# Reading a nanobody interface, side chain by side chain

The target is a sucrose-phosphatase C-terminal domain-containing protein from Sulfidibacter corallicola, or possibly one domain of it. The site combines a helical surface with neighboring strands and loops.

Target sequence: MEYQVRQEILDLHRFFQDWFNGVLPKNAASVQRLDRALNPQFRIVSPHGILTEKPRLMEGIEQAHGVHAGKGFRIWIDNVTCRQLSPDLMLATYEEWQESEGTKRGRVSSALFQKQVTAPNQVTWLHVHETWLPQSP

Starting nanobody: QVQLVESGGALVQPGGSLRLSCAASGFTIKLAFLRWYRQAPGKEREWVAGMSILIDYISYEDSVKGRFTISRDDARNTVYLQMNSLKPEDTAVYYCNVFEGRNYWGQGTQVTVSS

In silico complex, binder last:
């Protein structure tokens, strides 16, 4: 399970990078990668303390196609750790770093994954909680 | 009824400042995708600024960067565009665009920058 969770964290953030840069076609097929990854009951708490459910998140992501195009936008993942909670359930903690126009900012996330054979990496995202990392002086 | 109403457009001298407002009713802007556009006479409408708290996004067209600031007040359900160091080329009708399930547009507010 840990290999699938690590791979899913990397693959989904590569999808977000390509989507926000406008590299992927703006169509339902491209967005299906996100839809298949997210559990129907998926929720996320942003670093702003906002709880969002899957339908609302999907709508926002669809509207954000290409919004970082031409700005040197990059996403990378660091310091992934996993804790098996049950045979079918894994908690991961990782850093997500974003850079745009030469400015970078990081967040640390706790993410809950459930086994799902039909999901892209045989795991589905159930919940994410994000917190801003401290800014460098 | 869903409505966007822009206000704050005026005639100003070069170097002056204006604050545009876009008041939304009939829906909540908090998680919406928020944008400002402008259209000068005889030109195509151009994007000016955008923000979305949902994806932690804020960005500006190059010619206004450092001079204009998009912001919002969730309690007043209002989007703002603070425009500083205004130039004659900023003369246009400014439009608020909000996506919340669909695109909503205001009717625009005229900004004129001339000596």
């Amino acid at each position: 399970m840990e290999y699938q969770v690590r791979q899913e964290i990397l693959d989904l953030h590569r999808f977000f990078q390509d989507w926000f840069n406008g590299v992927l076609p703006k169509n339902a097929a491209s967005v299906q990668r996100l839809d298949r990854a997210l559990n129907p009951q998926f929720r996320i708490v942003s670093p702003h303390g906002i709880l969002t459910e899957k339908p609302r998140l999907m709508e926002g992501i669809e509207q954000a196609h290409g919004v970082h195009a031409g700005k040197g936008f990059r996403i990378w993942i660091d310091n992934v750790t996993c804790r098996q909670l049950s045979p079918d359930l894994m908690l991961a903690t990782y850093e997500e770093w974003q850079e745009s126009e030469g400015t970078k900012r990081g967040r640390v996330s706790s993410a809950l994954f459930q086994k799902q054979v039909t999901a892209p990496n045989q795991v589905t995202w159930l919940h994410v909680h994000e917190t801003w990392l401290p800014q460098s002086p | 009824q869903v409505q966007l109403v822009e206000s704050g457009g005026a005639l100003v001298q070069p170097g002056g400042s204006l604050r545009l407002s876009c008041a939304a009713s009939g829906f909540t802007i908090k998680l919406a995708f928020l944008r400002w556009y402008r259209q000068a006479p005889g030109k195509e409408r151009e994007w000016v600024a955008g923000m979305s708290i949902l994806i932690d996004y804020i960005s500006y067209e190059d010619s206004v960067k450092g001079r204009f600031t998009i912001s919002r007040d969730d309690a007043r359900n209002t989007v703002y565009l603070q425009m500083n160091s205004l130039k004659p080329e900023d003369t246009a009708v400014y439009y608020c665009n909000v996506f919340e399930g669909r695109n909503y547009w205001g009717q625009g507010t005229q900004v004129t920058v001339s000596s």

All structures and binding outcomes here are predictions, untested by experiment. Numbering runs sequentially along each chain and follows no antibody scheme. Mutations are always in the binder, and each mutant is built on the current lead, initially the starting nanobody.

## CDR2 and the target's histidines

D56K/Y57E changes two CDR2 neighbors. Binder D56 forms a salt bridge with target R107, hydrogen-bonds to H48 and rests against W132, while binder Y57 lies on target V67 and H68. By the model's reckoning, this mutant is a far weaker binder than the current lead. It cannot be placed reliably, plausibly in part because lysine puts a positive charge beside target R107.

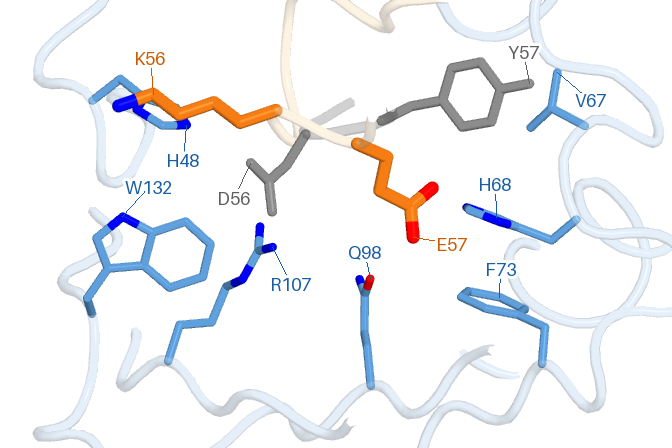
D56K/Y57E laid onto the lead's pose near target H48, V67, H68 and R107, with old side chains gray, new ones orange and target residues blue. Each close-up shows one of several predicted models, with close polar atoms joined by dashes; the discussion ignores those that don't recur across predictions.

## Along the target helix

F33R/Y57Q replaces the aromatic rings that touch target Q63 and A64, and V67 and H68, respectively. Computationally, the mutant binds very unfavorably compared with the current lead. No dependable pose emerges, so lost packing is only a possible explanation.

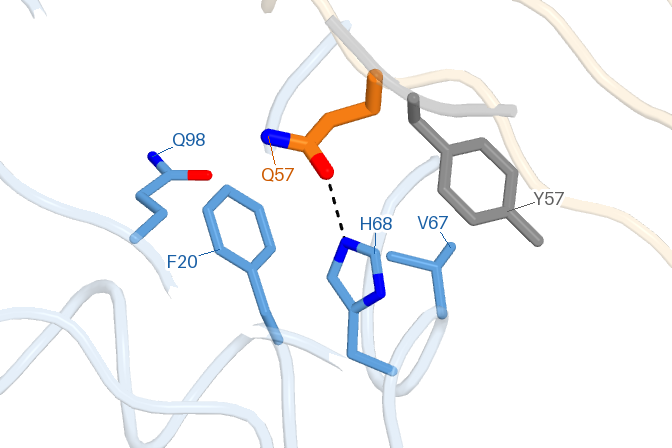
Y57Q beside target F20, V67 and H68.

F33T/L54R/F99H alters binder F33, on target Q63 and A64; binder L54, on target T52 and L57; and binder F99, on target E59 and Q63. As a result, predicted affinity is gained, and this mutant becomes the current lead. Binder T33 only grazes target Q63, while binder H99 packs against it. Binder R54 hydrogen-bonds to target T52 but lies against the like-charged target R56. These mixed contacts do not reveal which mutation helps.

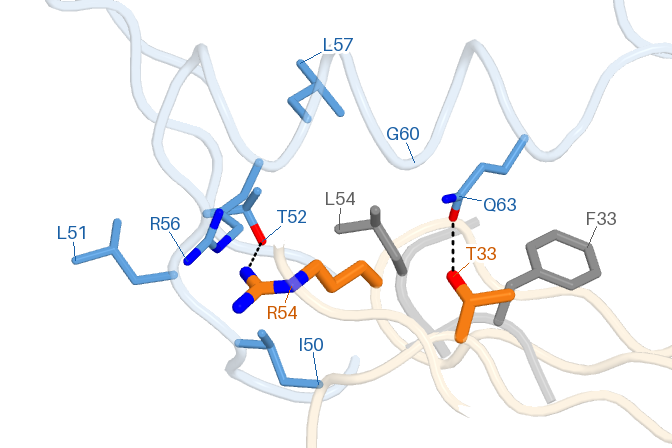
L54R and F33T among target T52, R56, L57 and Q63.

## The flanks of CDR2

In R35L/I53L/S59A, the outgoing arginine touches target Q63, the isoleucine sits on target H48 and I50, and the serine hydrogen-bonds to the backbone of target V67. What these mutations produce is much weaker predicted binding. The pose is uncertain; a missing hydroxyl, altered branching or the loss of arginine's reach could each contribute.

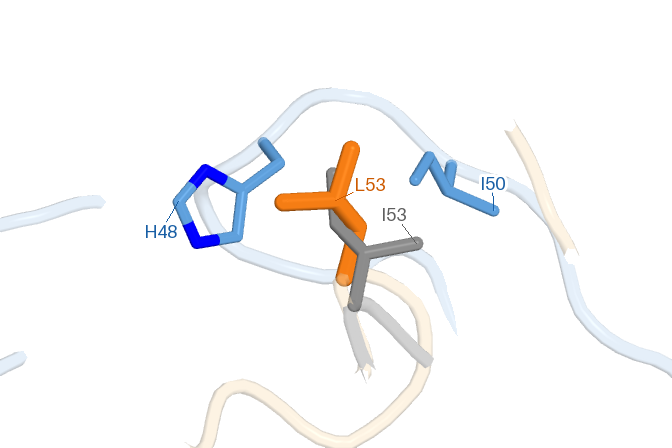
I53L next to target H48 and I50.

I53E/S59T/G101V changes the same isoleucine and serine, plus binder G101, whose backbone hydrogen-bonds to target E59. Modelled affinity, with the current lead as reference, decreases sharply, and no trustworthy pose results. One likely cost is placing a charge against hydrophobic target I50.

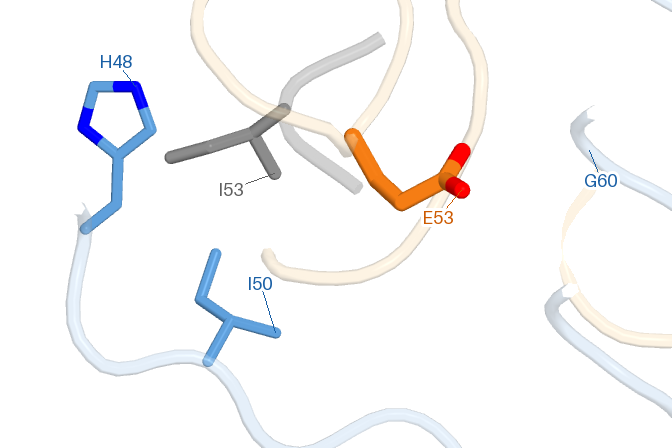
I53E overlaid on the lead's pose, near target H48, I50 and G60.

## Binder position 54 and CDR3

R54L/H99F restores two starting residues, replacing the arginine at target T52 and R56 and the histidine at target Q63. By the model's reckoning, this is a stronger binder, and it becomes the current lead. Binder L54 packs against target T52 and R56, presumably relieving charge repulsion, and binder F99 spans target E59 and Q63. Binder L31 and Y60 gain backbone hydrogen bonds to target R56 and K71, respectively, while binder G101 loses its bond.

Only F33T now separates the current lead from the start, so it accounts for the net gain. The threonine now sits against target Q63, and its smaller size may let the binder settle better on the helix.

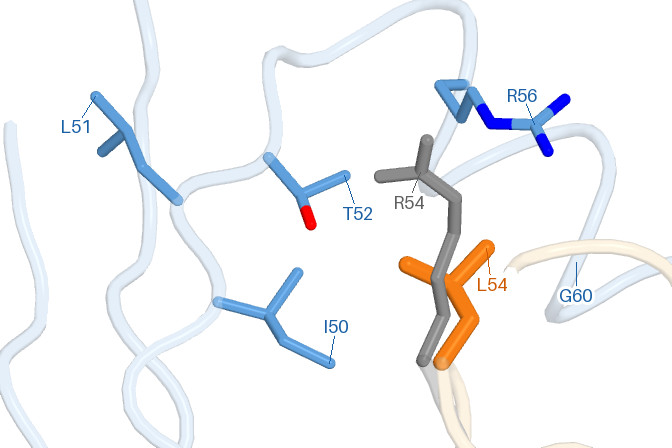
R54L beside target I50, T52 and R56.

L54I/F99I/G101P replaces both restored residues and the glycine, which now just brushes target E59. Computationally, this mutant binds very unfavorably compared with the current lead. Binder I54 adds target L57 to its contacts, but binder I99 loses target E59. At target Q63, binder T33 trades packing for a hydrogen bond, and binder R35 loses a hydrogen bond. Reduced CDR3 coverage or proline's rigidity may outweigh the additions.

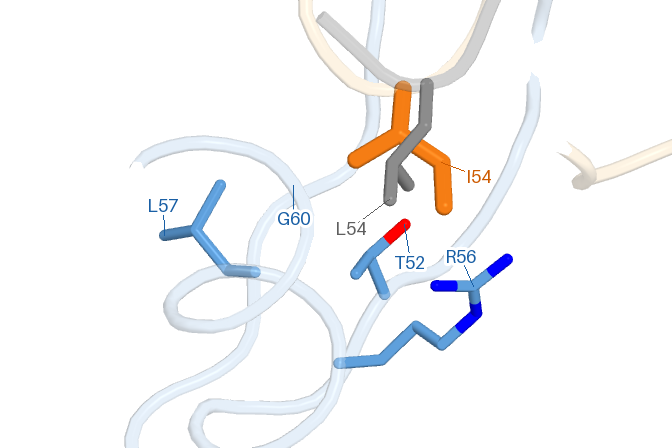
L54I among target T52, R56 and L57.

## The hydrophobic patch and target R56

T33F/I55M/E100D changes the threonine on target Q63, the isoleucine nestled among target F20, G60, I61 and A64, and the glutamate paired with target R56. As a result, much predicted affinity is lost, along with any reliable pose. The phenylalanine and methionine may fit the helix poorly, and aspartate may be too short for the salt bridge.

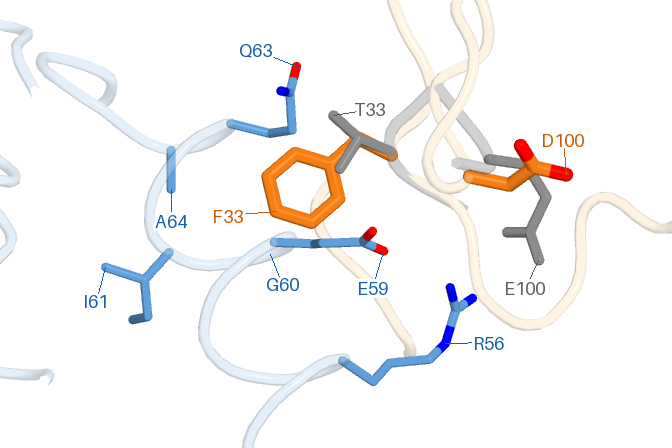
T33F and E100D superimposed on the lead's pose, near target R56, E59 and Q63.

L54E/E100D replaces the leucine on target T52 and R56 and shortens the same salt-bridging glutamate. What the pair produces is far weaker computed binding, with no settled placement. Although an acid near target R56 looks attractive, nonpolar packing may matter more at binder position 54; the shared E100D leaves this uncertain.

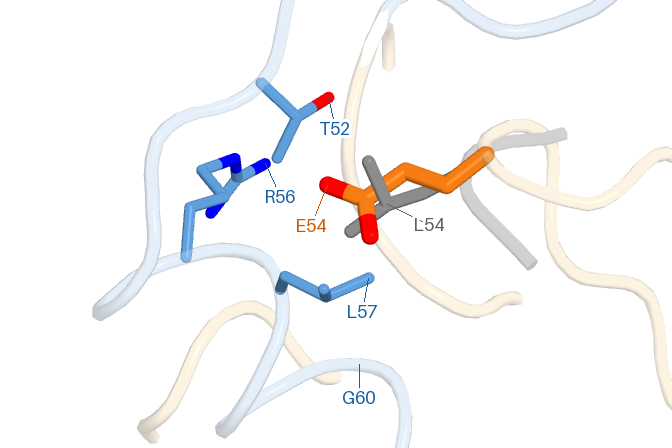
L54E laid onto the lead's pose beside target T52, R56 and L57.

L54I/I55L/S59H exchanges isomers at target T52 and R56 and at the target F20 patch, and replaces the serine bonded to target V67. Predicted affinity decreases relative to the current lead. Binder H59 keeps that bond, adds another to target H68 and touches target K71. However, binder L55 misses target A64, binder L31 loses target I50 and R56, and binder D56 stops packing against target H48. Gains at the edge apparently cannot repay a looser center.

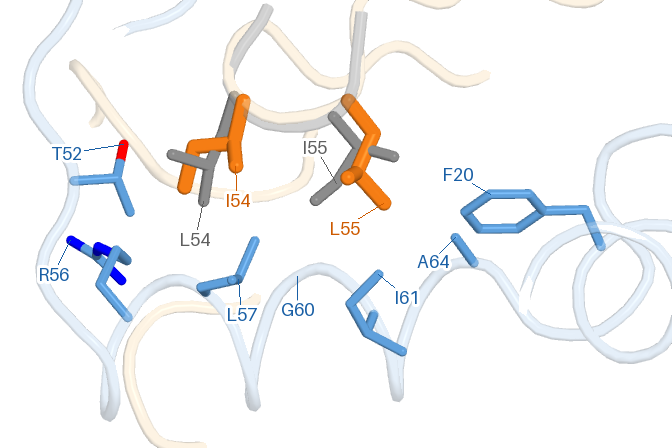
I55L and L54I among target F20, T52, R56, I61 and A64.

T33F/I55M again changes the residues on target Q63 and the F20 patch, this time retaining binder E100. By the model's reckoning, it is a far weaker binder than the current lead, and its pose is unresolved. The pair is therefore damaging even without E100D. Undoing F33T probably costs something, and flexible methionine may fill the patch less snugly than isoleucine.

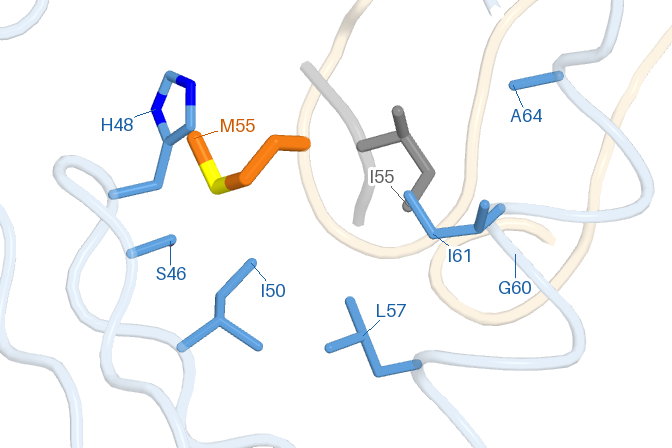
I55M overlaid on the lead's pose near target L57, G60, I61 and A64.

## CDR2 between strands and helix

D56N/Y57R/E100Y replaces the acids paired with target R107 and R56, along with the tyrosine now lying on target A64 and V67. Computationally, the mutant binds much less favorably than the current lead. It has no convincing pose, plausibly because both salt bridges become impossible while positive charge is added.

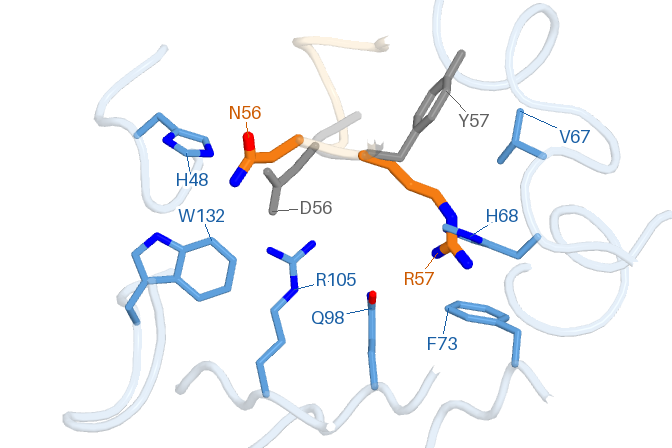
Y57R and D56N placed on the lead's pose near target H48, V67, H68 and W132.

L31G/I53V/I55F alters binder L31, which touches target I50 and makes a backbone hydrogen bond with target R56, plus the isoleucines on target H48 and I50 and in the F20 patch. As a result, a great deal of modelled affinity is lost. The geometry is uncertain, but the smaller residues may uncover target I50 while phenylalanine crowds the patch.

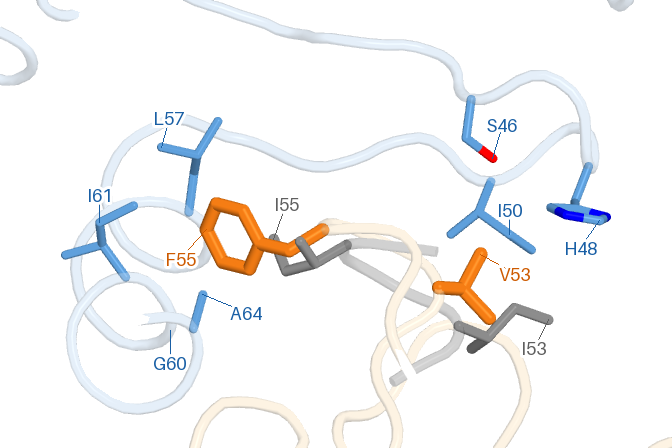
I55F and I53V near target H48, I50, I61 and A64.

L54A/D56R trims the leucine on target T52 and R56 and replaces the aspartate held by target H48, R107 and W132. What this produces is far weaker predicted binding, without a credible pose. As with D56K, repulsion from target R107 is a reasonable suspect, though neither charge reversal is tested alone.

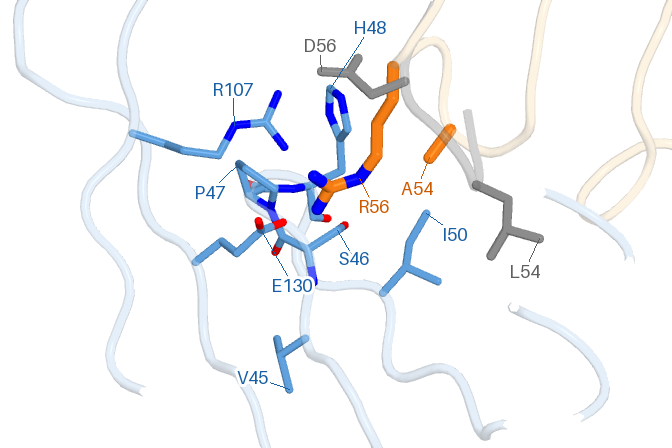
D56R and L54A superimposed on the lead's pose, with target H48, I50 and R107.

I53R/L54F/S59Q changes the residues contacting target H48 and I50, T52 and R56, and V67, respectively. Computed affinity decreases steeply against the current lead, and the mutant cannot be positioned with confidence. All three side chains grow, so crowding is plausible.

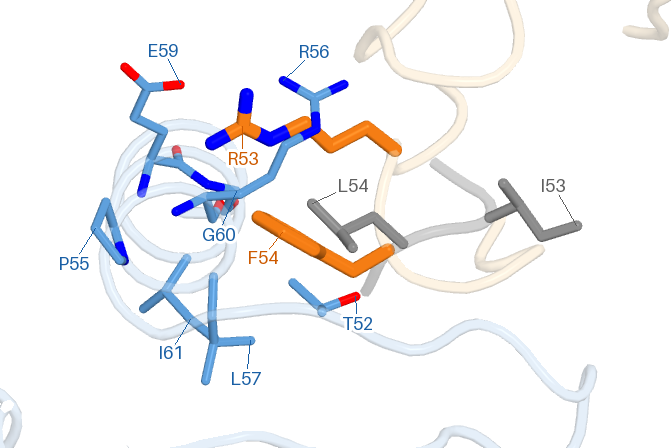
L54F and I53R laid onto the lead's pose near target T52, R56 and L57.

I55M/Y57K/S59A replaces the isoleucine in the target F20 patch, the tyrosine on target A64 and V67, and the serine bonded to the target V67 backbone. By the model's reckoning, this is a much weaker binder than the current lead. No firm pose is available, but poorer packing and the missing serine hydroxyl may both matter.

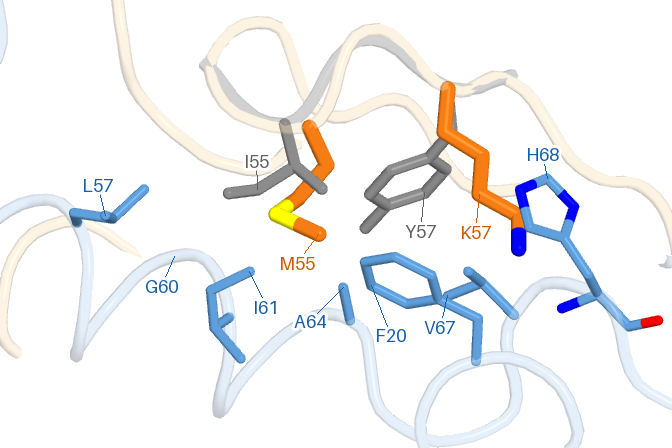
I55M and Y57K overlaid on the lead's pose near target F20, I61, A64 and V67.

## The interface as a whole

The best design is the lead produced by R54L/H99F, which amounts to the starting nanobody with F33T. It is predicted to bind far better than the start, with moderate confidence in the modelled interface.

Final sequence: QVQLVESGGALVQPGGSLRLSCAASGFTIKLATLRWYRQAPGKEREWVAGMSILIDYISYEDSVKGRFTISRDDARNTVYLQMNSLKPEDTAVYYCNVFEGRNYWGQGTQVTVSS

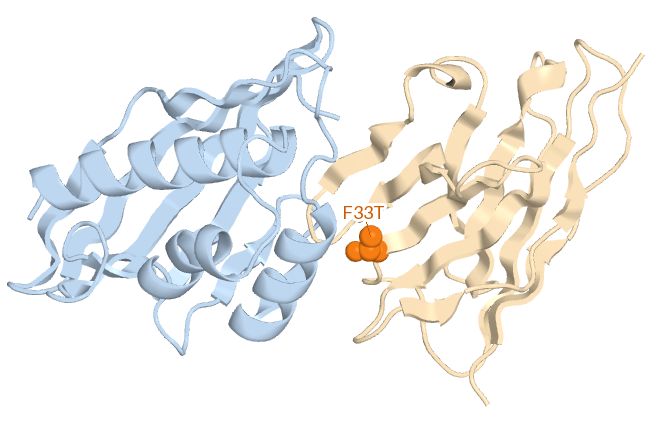
The final complex, with the target pale blue, the binder pale orange and the F33T side chain as orange spheres.

The predictions favor small threonine over phenylalanine at binder position 33, facing target Q63. This is the only isolated mutation, so the other preferences are inferred from combinations.

In CDR2, they favor aliphatic I53, L54 and I55 against target I50, T52 and the F20 patch, followed by acidic D56 facing target H48 and R107. The binder's aromatic Y57 and small, hydrogen-bonding S59 suit target V67. Around this core, binder L31 covers target I50, binder R35 hydrogen-bonds to target Q63, binder F99 lays a ring across target E59 and Q63, and binder E100 reaches target R56.

The predictions argue against combinations that put positive charge at binder position 56, add charge at binder positions 53, 54 or 57, reshape binder I55, or shorten or neutralize binder E100.